The target was the putative catalytic core of a MazG NTP pyrophosphohydrolase from Eubacteriales, possibly one domain of a larger protein. Its site was a mostly helical surface, rich in hydrophobic side chains and interrupted by glycines.

Target sequence: MDGQEFLKKTLLQAELNRLRHGNPEADATRLPLEWGLIAGEHFGHLMAALRHQDKDAIEKEVLHVSAVLLELHDALHKHGK

Starting minibinder, 69 residues: SREWAREMARNPPTTPEGGRRFKMELARRGEDPLRRLRRAARRGDVAEAADAVDELTEFFMALLAYLFQ

Predicted structure:
Amino acid sequence: MDGQEFLKKTLLQAELNRLRHGNPEADATRLPLEWGLIAGEHFGHLMAALRHQDKDAIEKEVLHVSAVLLELHDALHKHGK
Amino acid sequence: SREWAREMARNPPTTPEGGRRFKMELARRGEDPLRRLRRAARRGDVAEAADAVDELTEFFMALLAYLFQ
Repeated sequence: MDGQEFLKKTLLQAELNRLRHGNPEADATRLPLEWGLIAGEHFGHLMAALRHQDKDAIEKEVLHVSAVLLELHDALHKHGK
Repeated sequence: SREWAREMARNPPTTPEGGRRFKMELARRGEDPLRRLRRAARRGDVAEAADAVDELTEFFMALLAYLFQ
């Protein structure tokens, strides 16, 4: 997967995740922490994939981590950061 | 660990053996910031969570540099 395809897939995954999570007007402070927990889960899966040297799992988890980091960034910007 | 990640991002390994060691080391070094992130999130400590995510992000950038070199 090249870098342009990676960026396109990351943006698409982040949009799908936003639609799935539904209510951005809820407690905005909890929303960034909620994304932090999701990021931690995917980082954990990525570390396991790296430990096992599993190329397919690494690529998959890289996309998940990238999407969640983008969503976390957007959540932090709503808090004036 | 952040210094190590920044160095790897600038100069990622180019040999198969170097790549294997890098992935193992990244997994090992990632354990502590992951624990801190999970603990911070349970406590509602946004500042600690943000710091842990920053460290994990630096490891992620090093991984991307290796994968896309």

The binder's second helix ran along the target from L37 past G40 to R51 and Q53, while its third covered target F43, L46, V62 and their neighbours and reached F6. Nothing was measured at the bench: the structures and every change in binding were computed. Each design was built on the best so far, the parent sequence, and its swaps were kept only if it improved on that parent.

The first design was V53→D + L67→F. Binder V53 had rested on target L72, while L67 only grazed target I58 and V62. The way I saw it, the prediction was a loss for binding. The variant could not be placed reliably on the target. A carboxylate facing a leucine was my main suspect, although the bulkier phenylalanine may have contributed.

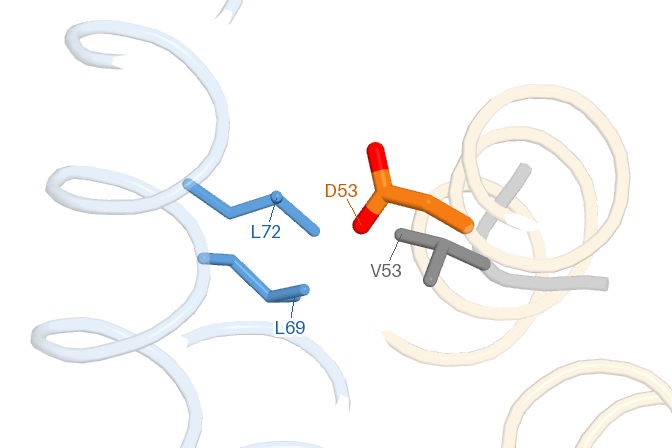
V53→D near target L69 and L72, with the old side chain gray, the new one orange and target residues blue. Each close-up shows one of several predicted models, with close polar atoms joined by dashes; the text goes by what most predictions agree on, which may be fewer bonds.

In K23→L + L64→R, the lysine had lain against target L50 and Q53, and the leucine against target F6. This variant lost a great deal of predicted affinity, and no dependable complex emerged. Arginine may have been costly to bury at 64, but its effect could not be separated from that of removing the lysine.

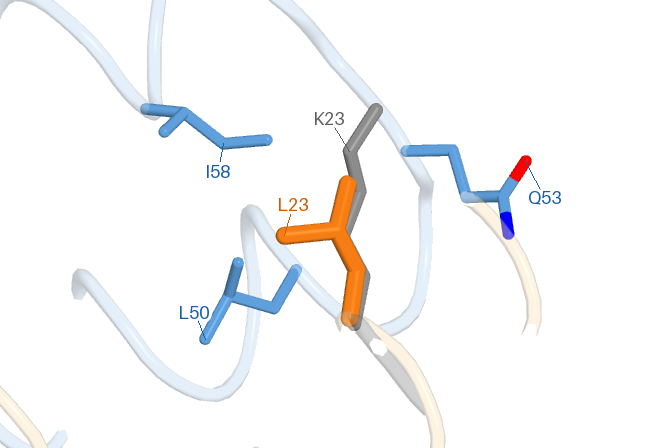
K23→L beside target L50, Q53 and I58.

L26→I + F60→L changed a leucine touching target L50 and a ring seated among target F43, L46, V62, V65, S66 and L69. Relative to the parent sequence, the pair made the modelled interaction neither stronger nor weaker. I26 reached target M47 as well as L50, whereas L60 kept only target V62. Better packing at one position may have offset poorer packing at the other.

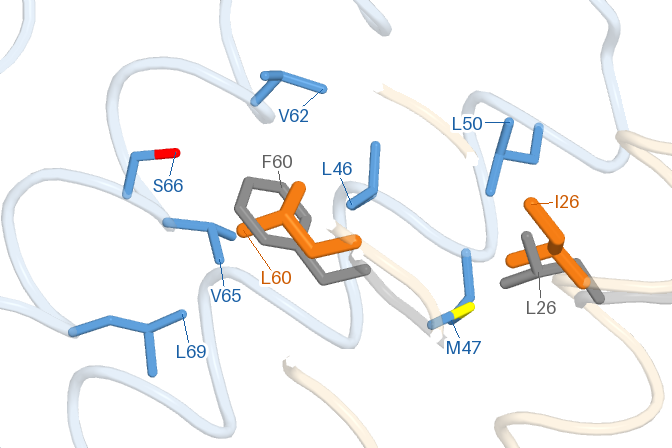
L26→I and F60→L among target L46, M47, L50, V62, V65, S66 and L69.

E31→H replaced a glutamate at the edge of contact with target R51. The variant's predicted grip neither tightened nor loosened. Histidine found no lasting partner, and elsewhere binder F68 picked up target D2. With the glutamate so lightly engaged in this parent, there was probably little to lose.

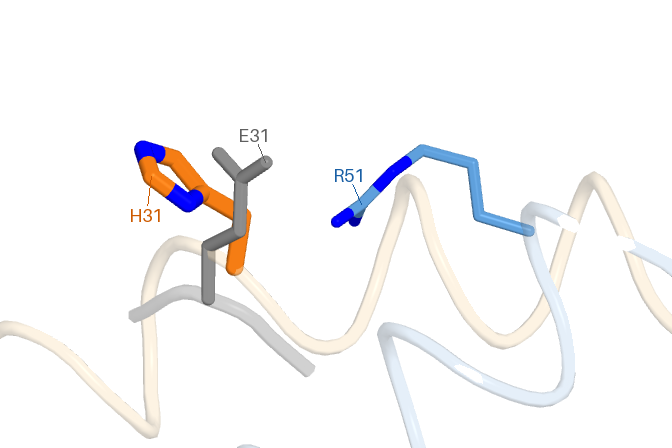
E31→H next to target R51.

L37→W + L63→F enlarged two binder leucines, the first skimming target G36 and G40, the second leaning on target L46 and L50. In the calculation, the pair appeared to compromise binding, and the binder's position became uncertain. Glycines let helices approach closely, so I suspected that tryptophan lacked room, though either swap could have been responsible.

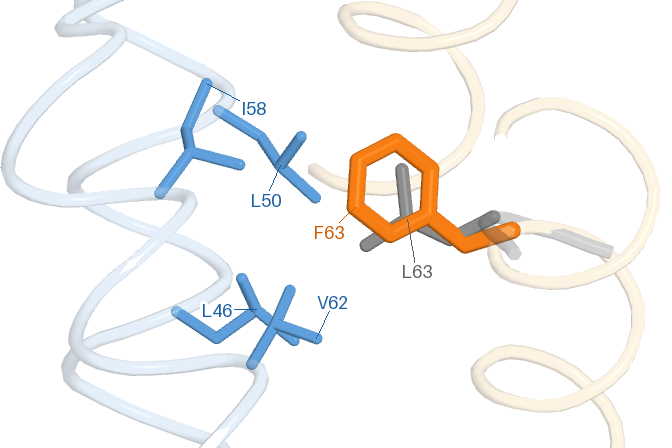
L63→F with target L46, L50, I58 and V62.

L56→R put a charge in place of a third-helix leucine that sat against target F43. The variant was expected to bind far less avidly than the parent sequence. It had no trustworthy bound arrangement, plausibly because arginine would have had to shed its water and fit a long side chain into a snug, oily contact.

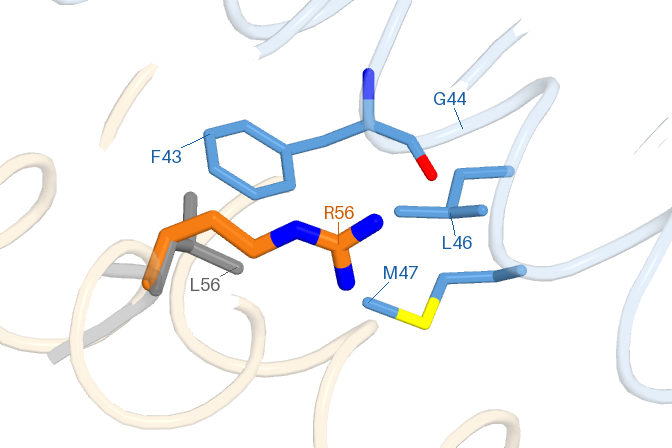
L56→R laid onto the parent's pose, with target F43, G44, L46 and M47.

L56→V shortened that same leucine facing target F43. As I read it, this was a predicted gain for binding, and the variant became the parent sequence. Valine still met target F43, and contacts appeared elsewhere: binder L37 with target L37, binder F59 with target F43, and binder F68 with target M1. Taken with the arginine result, this suggested that a compact hydrophobic residue let the surrounding surfaces settle together.

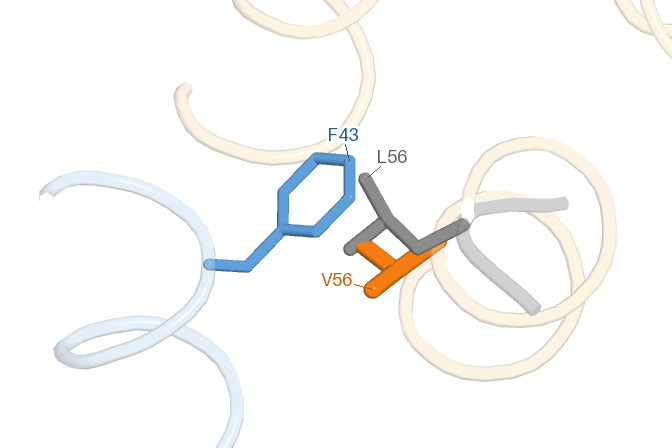
L56→V opposite target F43.

F59→Y + F60→L altered adjacent rings, F59 on target F43 and F60 on target L46, V62, V65, S66 and L69. The variant lost affinity in the model. Y59 stayed on target F43, but L60 held only target V62 and S66, while binder L63 also reached V62. An underfilled pocket seemed a likely cause, this time without I26 to compensate, although the tyrosine hydroxyl may have carried its own cost.

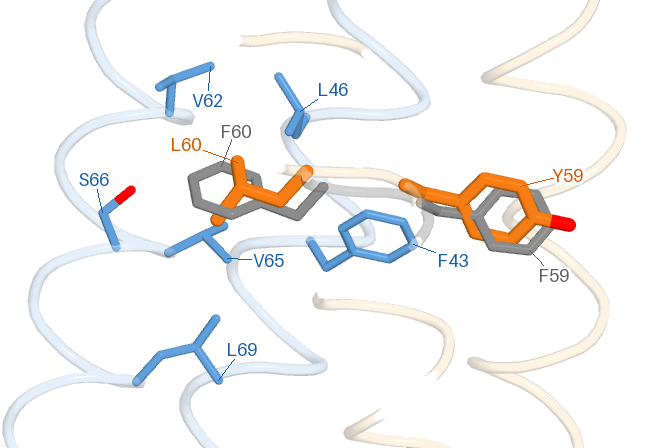
F59→Y and F60→L among target F43, L46, V62, V65, S66 and L69.

F59→I + F68→W again changed the ring on target F43, together with the one lying against target M1 and F6. Compared with the parent sequence, the computed interaction was weaker. I59 retained target F43, W68 lay on target G3 and F6, and binder L26 let go of target M47. Both replacements were hydrophobic, so the trouble was probably the shape of one or both.

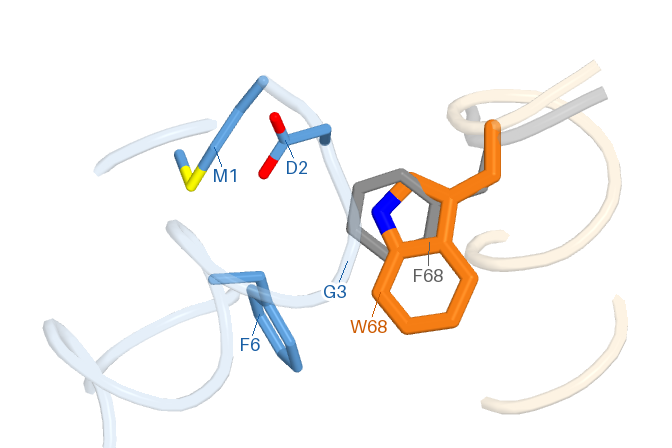
F68→W near target M1, D2, G3 and F6.

Next came E31→Q + L63→F. In this parent, E31 formed a salt bridge with target R51, and L63 touched target L46 and L50. The predicted hold on the target stayed about the same. F63 extended its reach to target I58 and V62, binder V53 gained target G36, and binder F60 regained target F43. However, Q31 merely brushed target M47 and R51, and binder R20 and K23 parted from target Q53. Added packing and lost polar contacts may have cancelled.

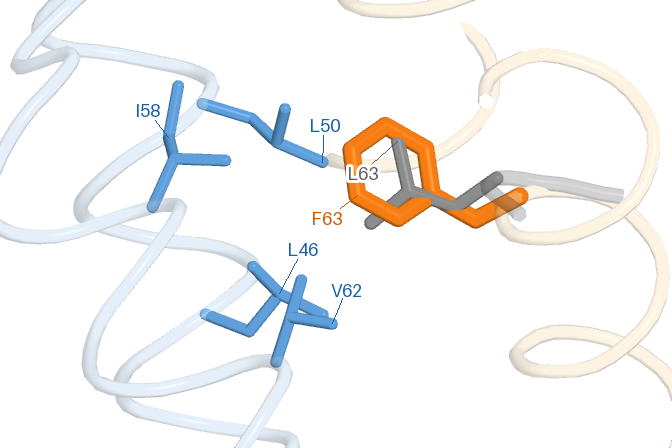
L63→F amid target L46, L50, I58 and V62.

K23→Y + F68→M replaced the lysine along target L50 and Q53 and the ring on target M1 and F6. By the prediction, the pair appeared to impair binding. Y23 kept the lysine's partners, and M68 touched target D2 and F6. Elsewhere, new packing came with losses, including binder R20's backbone hydrogen bond to target Q53 and binder L26's contact with target M47. This reshuffling pointed to no single cause.

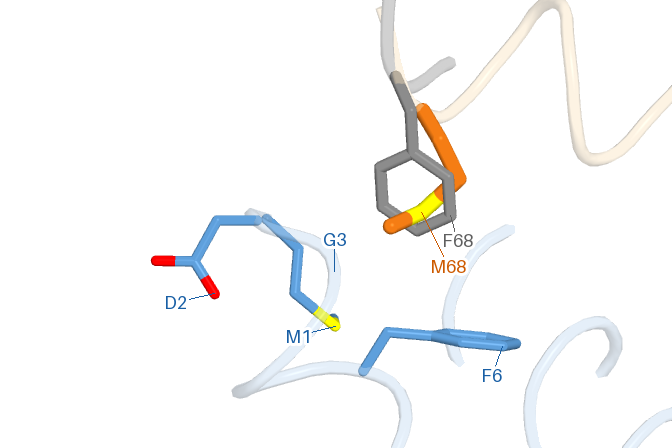
F68→M beside target M1, D2, G3 and F6.

V46→E + L63→F changed a valine that had no stable target contact in this parent, along with the leucine on target L46 and L50. The variant was predicted to bind more avidly than the parent sequence, and both swaps were carried forward. E46 lay against target L33, presumably through its methylenes. F63 again spanned target L46, L50, I58 and V62. As before, binder V53 and F60 gained target G36 and F43, and contacts with target Q53 fell away; binder F68 also reached target G3. Either E46 supplied the gain, or the larger ring offered a benefit that losing the E31 salt bridge had earlier masked. Neither swap was tested alone.

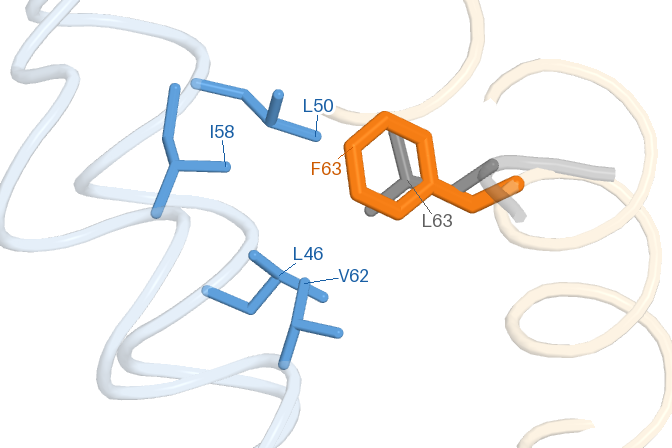
L63→F facing target L46, L50, I58 and V62.

L37→V + F60→Y trimmed the binder leucine touching target L37 and added a hydroxyl to the ring enclosed by target F43, L46, V62, V65, S66 and L69. To my eye, the computed result was a heavy loss for binding. No credible docking remained. The hydroxyl may have been buried without a partner, and valine, shorter and less favorable in a helix, may have weakened the other contact.

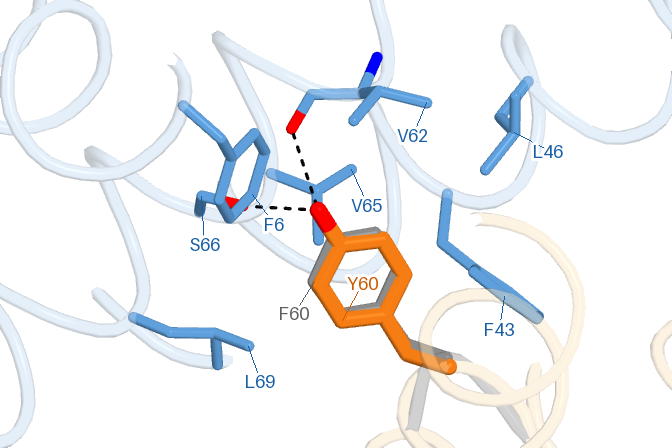
F60→Y with target F6, F43, L46, V62, V65, S66 and L69.

L37→F + L64→M exchanged the binder leucines that met target L37 and F6, respectively. The variant's predicted affinity fell sharply, and its placement was too uncertain to read contacts from. Since both residues stayed hydrophobic, I suspected fit: a ring at 37 could have crowded the target helix, or flexible methionine could have packed less well.

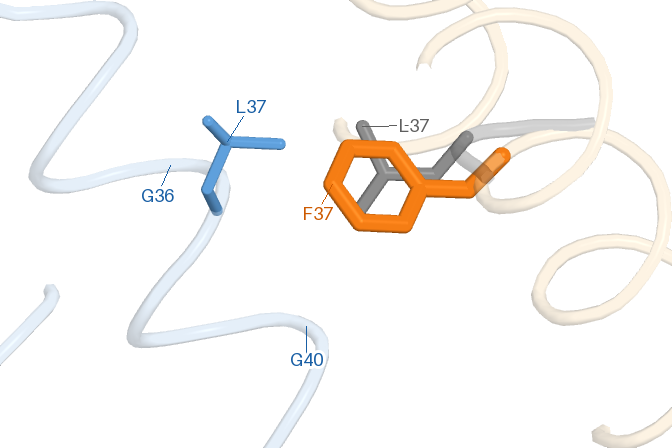
Binder L37→F against target G36, L37 and G40.

F60→R changed only the ring in the pocket formed by target F43, L46, V62, V65, S66 and L69. Relative to the parent sequence, it made the modelled interaction much weaker, leaving no convincing complex. Here the cost belonged to one position, most likely because this largely nonpolar pocket could not satisfy a buried charge.

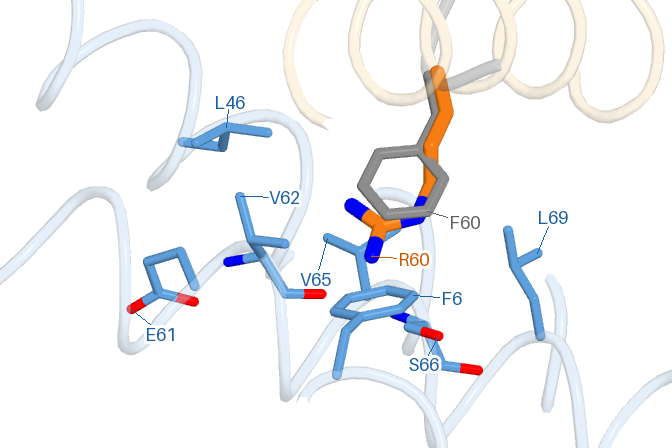
F60→R laid onto the parent's pose, with target F6, L46, E61, V62, V65, S66 and L69.

A50→L + Y66→H involved two third-helix residues, neither in consistent contact with the target. The variant's predicted grip tightened, and it became the parent sequence. Binder L50 now reached target L33, H66 remained unengaged, and binder A27 gained a backbone hydrogen bond to target R51. Leucine bridging a gap that alanine could not was the natural explanation, though an indirect contribution from histidine was not excluded.

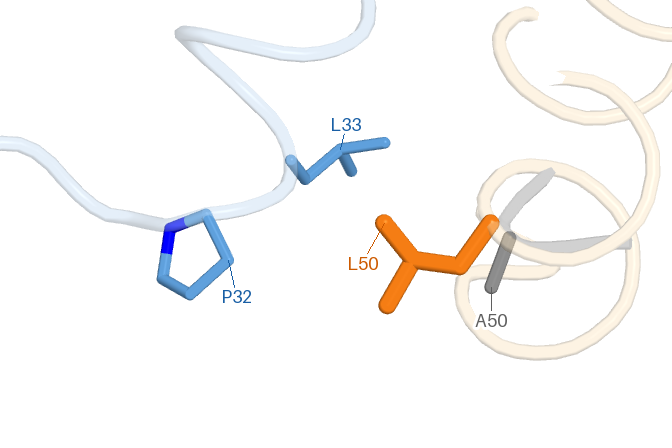
A50→L near target P32 and L33.

In L37→N + A49→V, the binder leucine had contacted target L37, and the alanine had scarcely reached target L33. According to the model, the pair appeared to compromise binding severely. The bound geometry was unresolved. Asparagine is polar and a poor helix former, and valine may have crowded position 49. Every design that changed binder L37 had fared badly, though always with a second swap present.

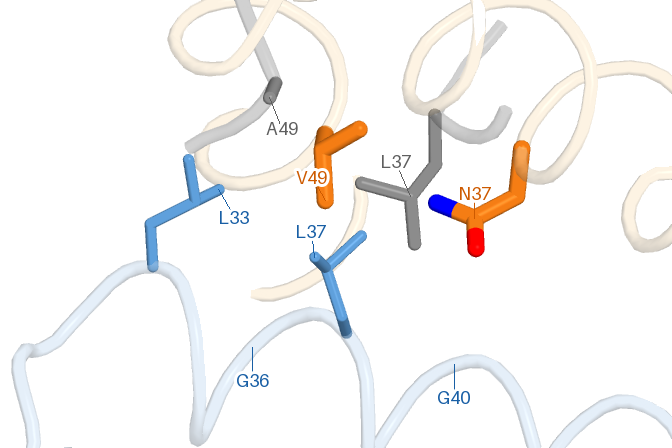
Binder L37→N and A49→V laid onto the parent's pose, with target L33, G36, L37 and G40.

L34→Y replaced a second-helix leucine nestled over target G40 and F43. The variant was expected to bind much less avidly than the parent sequence. Tyrosine lay over target G40 and G44 and no longer touched F43, while binder A41 gained target L37. I inferred that the long, polar-tipped ring fitted this shallow glycine patch poorly and gave up useful hydrophobic packing.

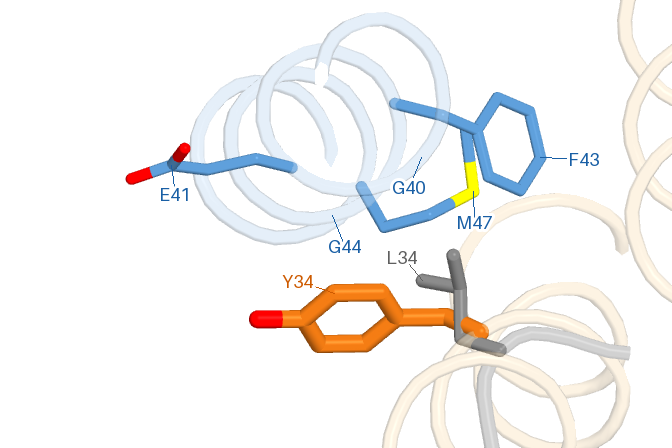
L34→Y with target G40, E41, F43, G44 and M47.

L50→I exchanged the binder leucine on target L33 for its isomer. The way I saw it, this was a predicted loss for binding. Isoleucine made no persistent contact, and the backbone hydrogen bond from binder A27 to target R51 disappeared. Branching close to the backbone seemed to leave it, like alanine, unable to reach, which supported a role for leucine in the earlier gain.

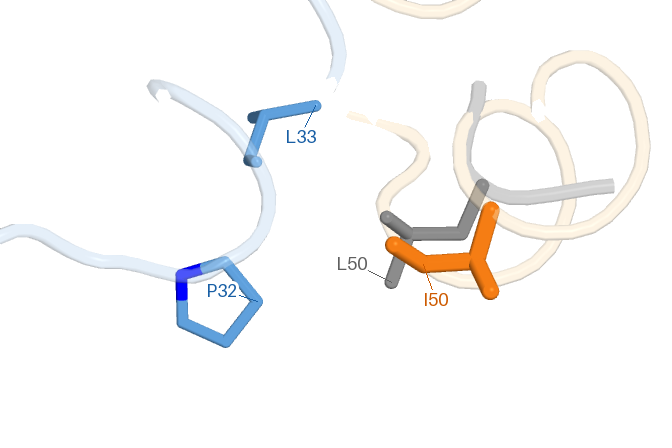
Binder L50→I beside target P32 and L33.

The best design overall carried V46→E + A50→L + L56→V + L63→F + Y66→H. It was predicted to bind far better than the starting sequence, with a confidently modelled interface.

Final sequence: SREWAREMARNPPTTPEGGRRFKMELARRGEDPLRRLRRAARRGDEAEALDAVDEVTEFFMAFLAHLFQ

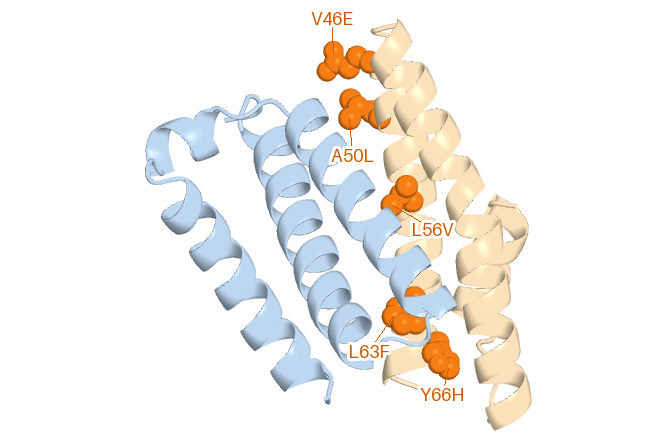
The whole final complex, with the target pale blue, the binder pale orange and side chains that differ from the start as orange spheres.

What the predictions favored against this target was a hydrophobic face with carefully sized side chains. At its centre, binder F60 filled the pocket around target L46, V62 and L69, while compact V56 and aromatic F59 met target F43. Binder F63 extended that surface to target I58, though its own benefit was unproven. Leucine was preferred at binder 34, over target G40 and F43, at binder 50, against target L33, and probably at binder 37. Toward the edges, the best design kept binder L64 and F68 on target F6, binder E46 on target L33, and binder E31 paired with target R51. The clearest things to avoid were arginine at binder 56 or 60, tyrosine at 34 and isoleucine at 50. Paired swaps also cautioned, less directly, against charge at binder 53 or 64, a smaller or hydroxylated residue at 60, and replacing the residues at 37, 59 or 68.